# Nanobody mutations against Peptidase M15

A lone arginine stands among the leucines of a largely helical site on Peptidase M15 from Vibrionaceae, the target of this 119-residue nanobody. All structures and outcomes here are predictions from a structural model, plausible but untested by experiment.

Target sequence (possibly a single domain): MPIEGKYFKAHELACKCCGKHGVTQDLVNRLDLLRELWGKPIVLSSAYRCRNHPEERHKDTVGRHVQGIAVDIKYTGGELIELIALAKSLGFKGFGIAKTFLHIDLRKQDRYSVWFYN

Starting nanobody: QVQLVESGGGLVQPGGSLRLSCAASGFTISERINYWVRQAPGKGPEWLSHMLPDGITKKYTDSVKGRFTISRDNAKNTLYLQMNSLKPDDTAVYYCVAIETRDTLKLYWGQGTQVTVSS

Folding the sequences together gives this model.
């Protein structure tokens, strides 16, 4: 059975280019808690990505979406700062900020990584 | 040894107040997400309120909003739930929970304390 959670079903977590599954159980467990504590729906624009995904196939290194430890969350307005605070408290260490989505990931490191998409 | 110990439950009349305490040992409670859950007889667990490590960001479920207050004393390593305007429907076992997120996700539960709201 593909990995899924209480709030995030297998099809939501699969690679959008090929349908393959690859998220870790730890990621899904933390996403379920994020959703529970957020108290309203969380919409993913991306989760697992295979090596052939358009955003991944040209990279020399394995991205966090390919590792199955990242998601992109759609957000609006002031939700951004609240989502970051909650995700930080749930152990997420990577934060990529775009105008309409927030990338979070479970990279193993002591410090936080924050960057902006164009 | 990680432990959470709830206290402060008991019998109270409708409209009364109680203050629940949750003493943590073996870890620093302010480094975790803390929350209160209750379980009434024959029902599933109901999340009531949580507080983030910053001690400022708090949320409450609608059924207790305005009546219950979550707080924390970091020097005493203790979480609190002030419960005002208690109703018979608040009768339940109340648990505190701390979420550990370093390495693997882990939830620490207390033993629970009984709150009974009855004439």
């Amino acid at each position: 059975m593909p990995i899924e959670g209480k709030y995030f079903k297998a099809h939501e977590l699969a690679c959008k280019c090929c349908g393959k599954h690859g998220v870790t159980q730890d990621l899904v467990n933390r996403l379920d808690l994020l959703r529970e504590l957020w108290g309203k729906p969380i919409v993913l624009s991306s989760a697992y990505r295979c090596r052939n995904h358009p955003e991944e196939r040209h990279k020399d290194t394995v991205g966090r979406h390919v590792q199955g430890i990242a998601v992109d969350i759609k957000y609006t307005g002031g939700e951004l700062i609240e989502l970051i605070a909650l995700a930080k408290s749930l152990g997420f260490k990577g934060f990529g900020i775009a105008k309409t989505f927030l990338h979070i990931d479970l990279r193993k490191q002591d410090r936080y990584s924050v960057w902006f998409y164009n | 040894q990680v432990q959470l110990v709830e206290s402060g439950g008991g019998l109270v009349q409708p409209g009364g107040s109680l203050r629940l305490s949750c003493a943590a040992s073996g870890f620093t409670i302010s480094e975790r997400i803390n929350y209160w859950v209750r379980q009434a007889p024959g029902k599933g667990p109901e999340w009531l309120s949580h507080m983030l490590p910053d001690g400022i960001t708090k949320k409450y479920t609608d059924s207790v909003k305005g009546r219950f207050t979550i707080s924390r004393d970091n020097a005493k390593n203790t979480l609190y739930l002030q419960m005002n305007s208690l109703k018979p429907d608040d009768t339940a076992v109340y648990y505190c929970v701390a979420i550990e997120t370093r390495d693997t996700l882990k939830l620490y539960w207390g033993q629970g304390t009984q709150v009974t709201v009855s004439s």

Numbering is sequential along each chain and follows no antibody scheme. Mutations are always in the nanobody, and each round is compared with the baseline, the best design so far.

## Round 1: Thr101Ser and Leu105Lys

In CDR3, Thr101 hydrogen-bonds through its backbone to the target's arginine, Arg30, and packs against target Leu90. Leu105 rests on target Asn29, Arg30 and Leu33.

Predicted binding is greatly reduced, and the model cannot place the variant reliably. Serine gives up a methyl group and lysine brings positive charge near Arg30, so either could be responsible.

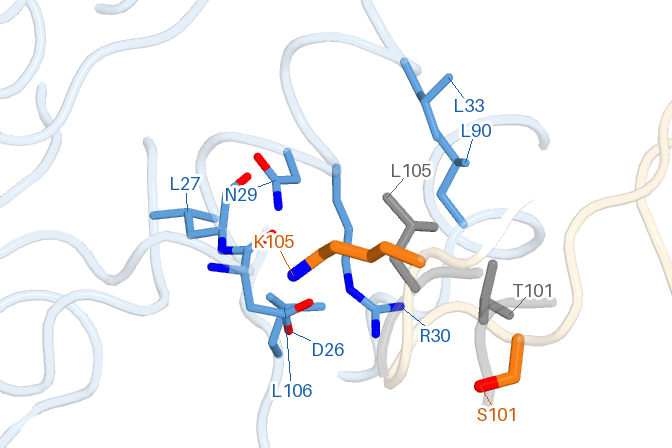
Leu105Lys and Thr101Ser overlaid on the baseline pose near target Arg30, Leu33 and Leu90, with old side chains gray, new ones orange and target residues blue. Only one of the repeated predictions is pictured each time, with dashes for its possible hydrogen bonds; the text counts only contacts that most of the models share.

## Round 2: Arg32Tyr and Thr104Pro

Arg32 in CDR1 has no lasting target contact, and Thr104 in CDR3 only grazes target Arg30.

The pair is expected to hurt badly, leaving no dependable pose. The old contacts do not explain this, although proline may distort CDR3.

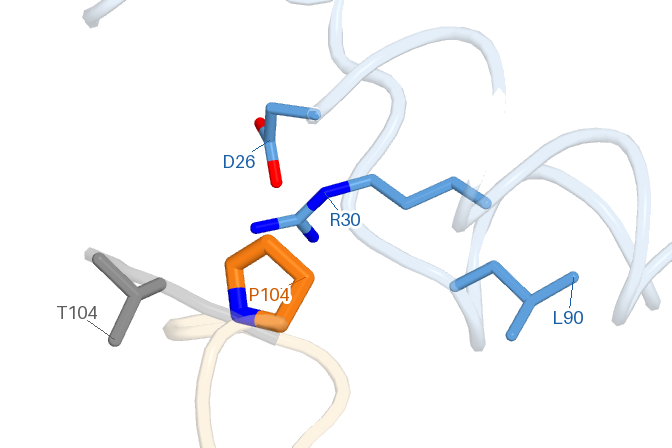
Thr104Pro overlaid on the baseline pose near target Asp26 and Arg30.

## Round 3: Leu52Tyr and Leu105Phe

Both leucines become aromatic. Leu52 in CDR2 lies against target Ala85, Leu86 and Ser89, and Leu105 against target Asn29, Arg30 and Leu33.

Predicted binding falls sharply, and the binding orientation becomes uncertain. One or both rings may be too bulky for spaces that accommodate leucine.

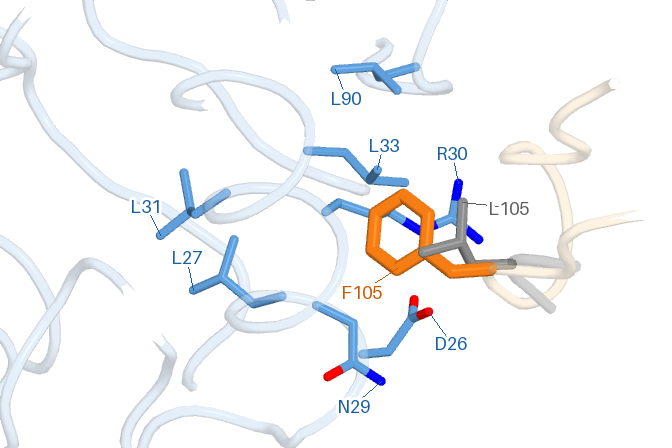
Leu105Phe overlaid on the baseline pose near target Asn29, Arg30 and Leu33.

## Round 4: Leu52Met, Pro53His and Thr104Gln

Leu52 packs against target Ala85, Leu86 and Ser89, while Pro53 brushes target Ser89 and Thr104 brushes target Arg30.

Predicted binding is essentially unchanged, so the baseline stays. Met52 meets target Leu37 and Leu86, His53 leans on Ser89, and Gln104 remains marginal. Nanobody Lys59 gains a hydrogen bond to the target Leu37 backbone, but nanobody Ile33 loses its packing. Gains and losses may cancel.

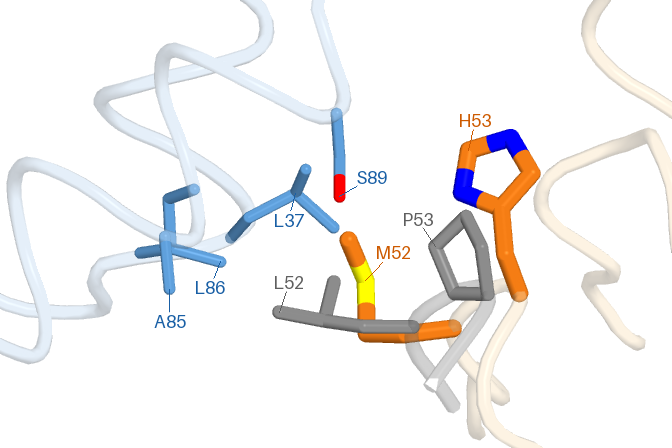
Leu52Met and Pro53His near target Leu37, Ala85, Leu86 and Ser89.

## Round 5: Arg32Tyr, Thr101Val and Asp103Ser

Arg32 makes no persistent contact. Thr101 and Asp103 both hydrogen-bond through their backbones to target Arg30, and Thr101 also touches target Leu90.

This set is expected to hurt severely, and no reliable pose emerges. Removing negative charge near Arg30 could matter, but Arg32Tyr, shared with round 2, is also a candidate.

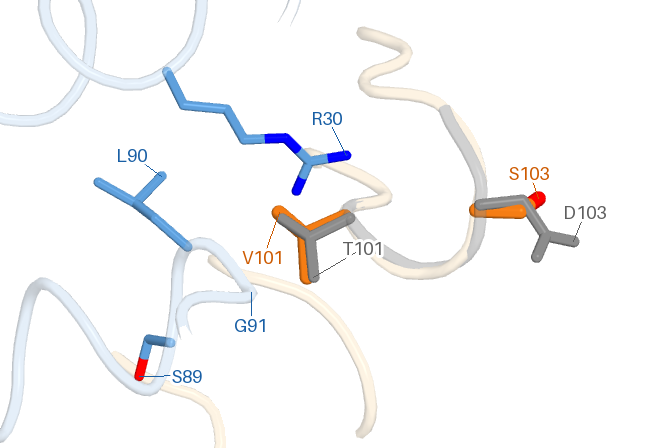
Thr101Val and Asp103Ser near target Arg30 and Leu90.

## Round 6: Leu52Pro, Pro53Gly and Ile99Arg

Leu52 and Pro53 face the target helix carrying Ser89, the proline only just reaching it. Ile99 in CDR3 packs against target Leu33.

Predicted binding is much reduced, with no settled placement. Arginine puts a charge against a nonpolar surface, and shifting the proline may reshape CDR2.

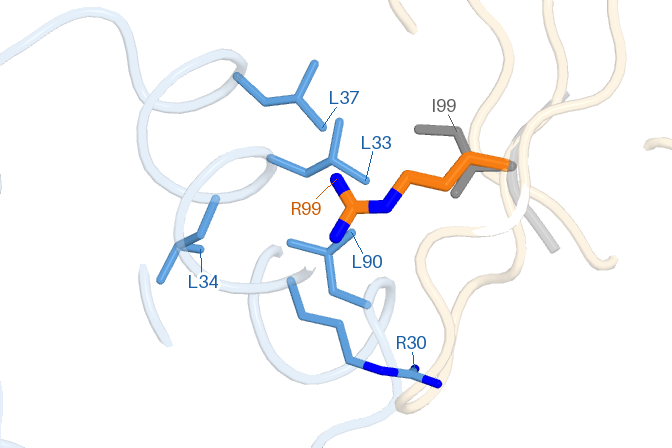
Ile99Arg overlaid on the baseline pose near target Arg30, Leu33 and Leu37.

## Round 7: Leu52Arg, Ile99Phe and Thr104Asp

Leu52 covers target Ala85, Leu86 and Ser89, Ile99 meets target Leu33, and Thr104 skims target Arg30.

A steep loss of binding is predicted, and the complex cannot be modelled with confidence. Charge at 52 or a ring at 99 could disturb close hydrophobic packing, though no mutation is isolated.

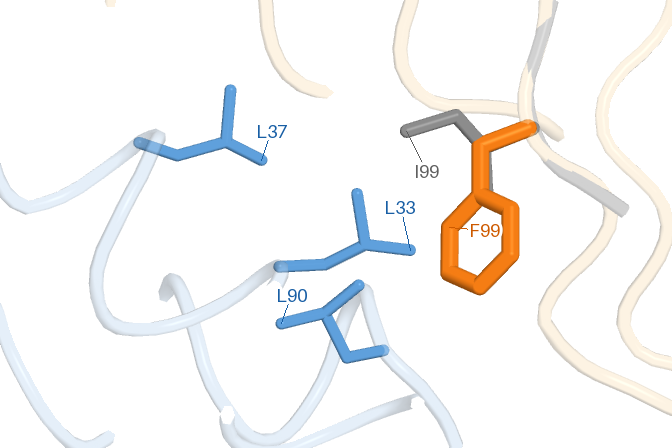
Ile99Phe overlaid on the baseline pose near target Leu33, Leu37 and Leu90.

## Round 8: Pro53Gln

Pro53 makes only glancing contact with target Ser89, and its side chain cannot form hydrogen bonds.

Predicted binding is improved, and this variant becomes the baseline. Gln53 packs against Ser89 and hydrogen-bonds to both its side chain and its backbone. The gain belongs to this single mutation, probably because the amide reaches polar groups that proline could not engage.

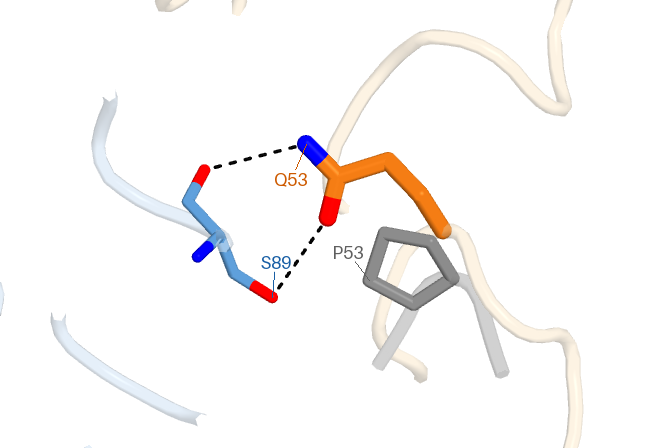
Pro53Gln beside target Ser89.

## Round 9: Lys59Ile, Ile99Val and Thr104Ser

In the new baseline, Lys59 in CDR2 hydrogen-bonds to the backbone of target Leu37 and Trp38 and forms a salt bridge with target Glu82. Ile99 rests on target Leu33, and Thr104 grazes target Arg30.

These mutations are expected to hurt greatly. Ile59 has no stable contact, Val99 scarcely reaches Leu33, and Ser104 only brushes target Asp26 and Arg30. Nanobody Thr101 also loses a hydrogen bond to the target Ser89 backbone. The likeliest cause is the missing lysine amine, which suits the carbonyls exposed at a helix end.

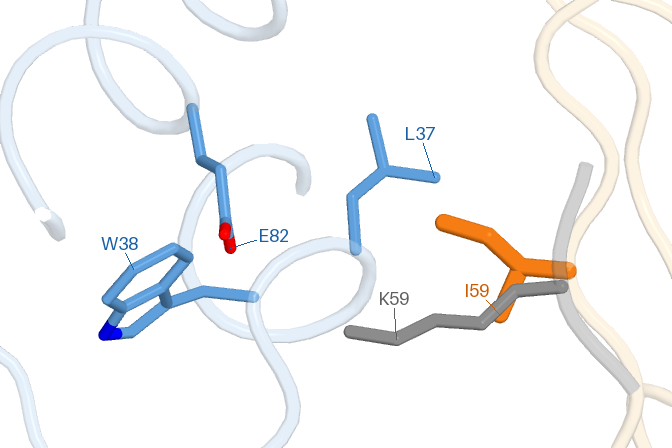
Lys59Ile near target Leu37, Trp38 and Glu82.

## Round 10: Ile33Arg, Asp103Ser and Leu105Val

Nanobody Ile33 in CDR1 contacts target Ser89 and Leu90. The Asp103 backbone bonds to target Arg30, and Leu105 lies across target Asn29, Arg30 and Leu33.

Predicted binding drops far below the baseline, without a trustworthy pose. Arginine may be hard to bury near Leu90, valine may be too short, and the charge at 103 is again removed.

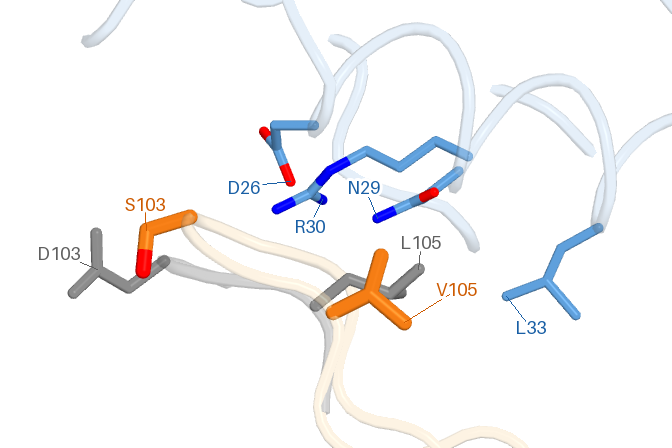
Leu105Val and Asp103Ser overlaid on the baseline pose near target Asn29, Arg30 and Leu33.

## Round 11: Gln53Glu, Lys58Ile and Ile99Val

Gln53 packs against and hydrogen-bonds to target Ser89, Lys58 has no regular contact, and Ile99 touches target Leu33.

The combination is expected to help, and all three mutations are carried forward. Glu53 keeps the packing and the side-chain bond to Ser89, though the backbone bond goes, as does Thr101's. Ile58 makes no steady contact, and Val99 packs against target Leu33, joined by nanobody Tyr35. Thr104 now rests on target Asp26, to which the Leu105 backbone hydrogen-bonds.

Closer seating of CDR3 may explain the gain, but no mutation can take sole credit. Valine at 99 is evidently tolerable, which points further to Lys59Ile in round 9.

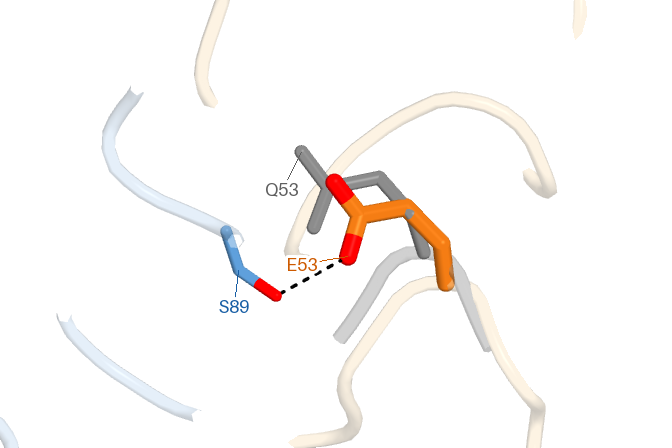
Gln53Glu beside target Ser89.

## Round 12: Thr28Asn and Ile33Leu

In CDR1, Thr28 has no lasting target contact, while Ile33 packs against target Leu37, Ser89 and Leu90.

Predicted binding improves, making this the baseline. Asn28 also lacks steady contact. Nanobody Leu33 keeps Leu37 and Ser89 but leaves Leu90, and Thr101 gains packing against target Gly91. Leucine's different branching may let the loops settle better, though a contribution from Asn28 cannot be excluded.

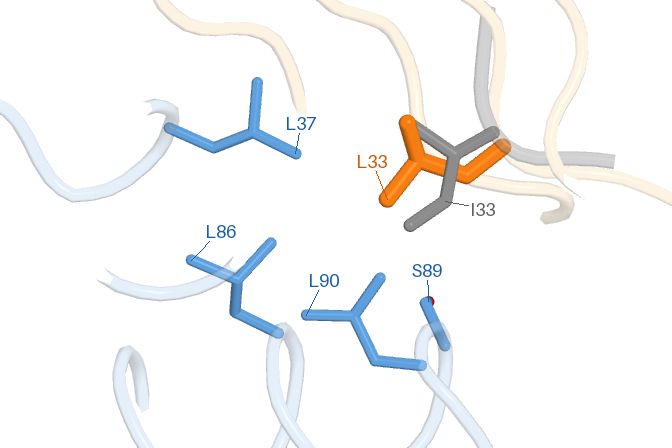
Ile33Leu near target Leu37, Ser89 and Leu90.

## Round 13: Leu33Asp

Nanobody Leu33, which contacts target Leu37 and Ser89, becomes an acidic residue of similar shape.

This alone is expected to hurt severely, and no convincing pose remains. Burying a carboxylate among the target's leucines probably costs too much lost hydration.

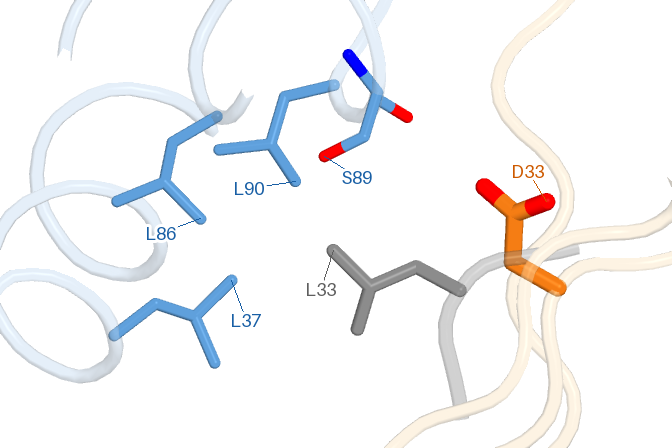
Leu33Asp near target Leu37, Leu86, Ser89 and Leu90.

## Round 14: Leu33Thr

The same leucine, lying against target Leu37 and Ser89, becomes a smaller, uncharged polar residue.

Predicted binding is again greatly reduced. Thr33 hardly reaches Ser89, nanobody Glu53 loses its hold on that serine, and framework Trp47 shifts from target Leu37 to target Leu33. A full-sized hydrophobic side chain here seems to keep neighboring contacts in register.

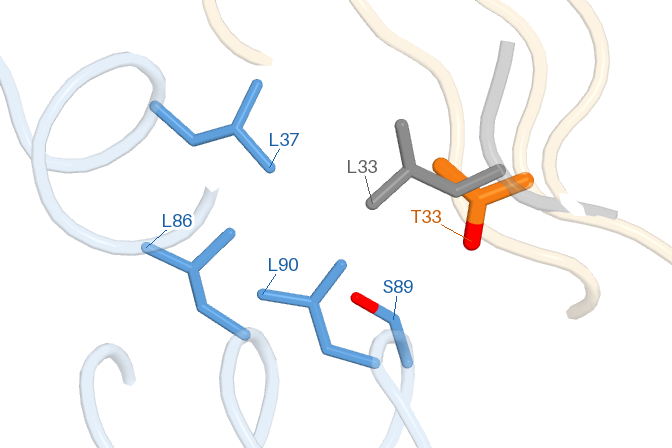
Leu33Thr near target Leu37, Ser89 and Leu90.

## Round 15: Leu33Val, Leu52Thr and Glu53Arg

Nanobody Leu33 touches target Leu37 and Ser89, Leu52 touches target Ala85, and Glu53 packs against and bonds to Ser89.

A large reduction in binding is predicted. Val33 retains only Ser89, while Thr52 and Arg53 have no steady partners. Trp47 gains contact with target Leu33, but nanobody Tyr35, His50 and Thr101 each lose packing. Shorter side chains and the lost serine bond probably loosen the interface together.

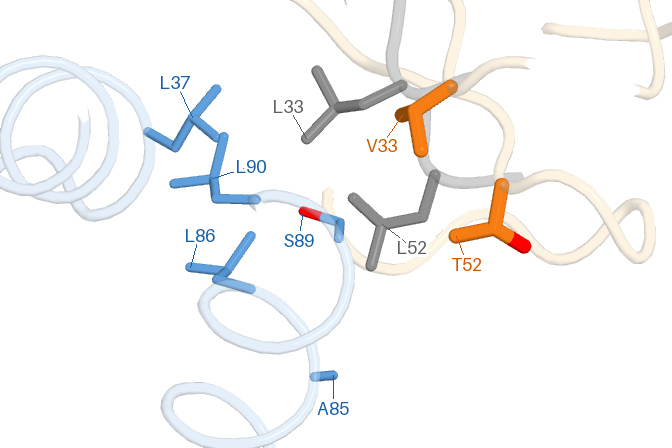
Leu33Val and Leu52Thr near target Leu37, Ala85 and Ser89.

## Round 16: Asn28Pro, Glu53Gln and Asp103Gly

Asn28 has no stable contact, Glu53 packs against and bonds to target Ser89, and the Asp103 backbone bonds to target Arg30.

Predicted binding is reduced. Pro28 makes no steady contact, Gln53 packs against Ser89 but bonds to its backbone instead, and Gly103 preserves the Arg30 bond. Leu52 gains contact with Ser89 as nanobody Leu33 loses it, and Thr101 leaves target Gly91. Since glutamine served well in round 8, altered loop geometry or the lost charge at 103 may be responsible.

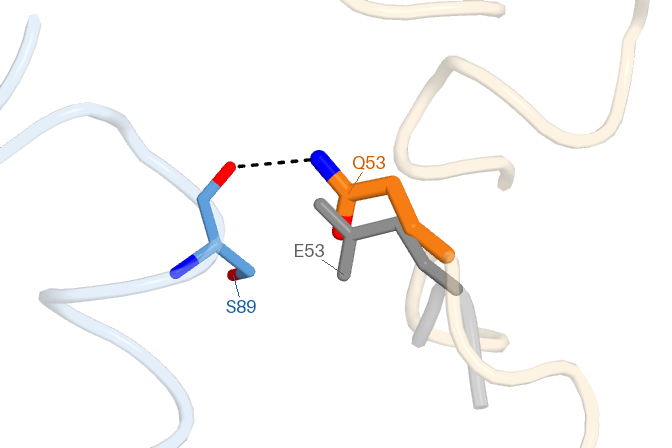
Glu53Gln beside target Ser89.

## The final design

The best design comes from round 12 and differs from the start by Thr28Asn, Ile33Leu, Pro53Glu, Lys58Ile and Ile99Val. Its predicted binding is greatly improved over the start, and its interface is modelled with confidence.

Final nanobody: QVQLVESGGGLVQPGGSLRLSCAASGFNISERLNYWVRQAPGKGPEWLSHMLEDGITIKYTDSVKGRFTISRDNAKNTLYLQMNSLKPDDTAVYYCVAVETRDTLKLYWGQGTQVTVSS

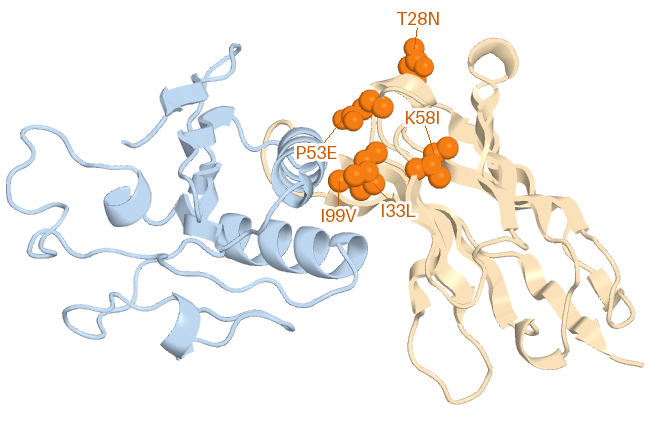
The final complex, with the target pale blue, the nanobody pale orange and side chains that differ from the start as orange spheres.

## What this target wants from a binder

The predictions favor close hydrophobic packing on target Leu33 and Leu37. Nanobody Tyr35, Trp47 and His50 supply part of it, alongside leucine or isoleucine at 33, valine or isoleucine at 99, and leucine at 105. Leucine at 52 covers target Ala85, and methionine appears tolerable there.

Around this patch, they favor polar partners: glutamate or glutamine at 53 for target Ser89, lysine at 59 for the Trp38 backbone, and a CDR3 whose backbone bonds to Arg30 and Asp26, with Thr101 and Asp103 retained.

The clearest thing to avoid is a small polar or acidic residue at nanobody position 33. Positive charges or aromatic rings at 52, 99 and 105, and replacement of Lys59, also accompany large predicted losses, although those mutations are only tried in combination.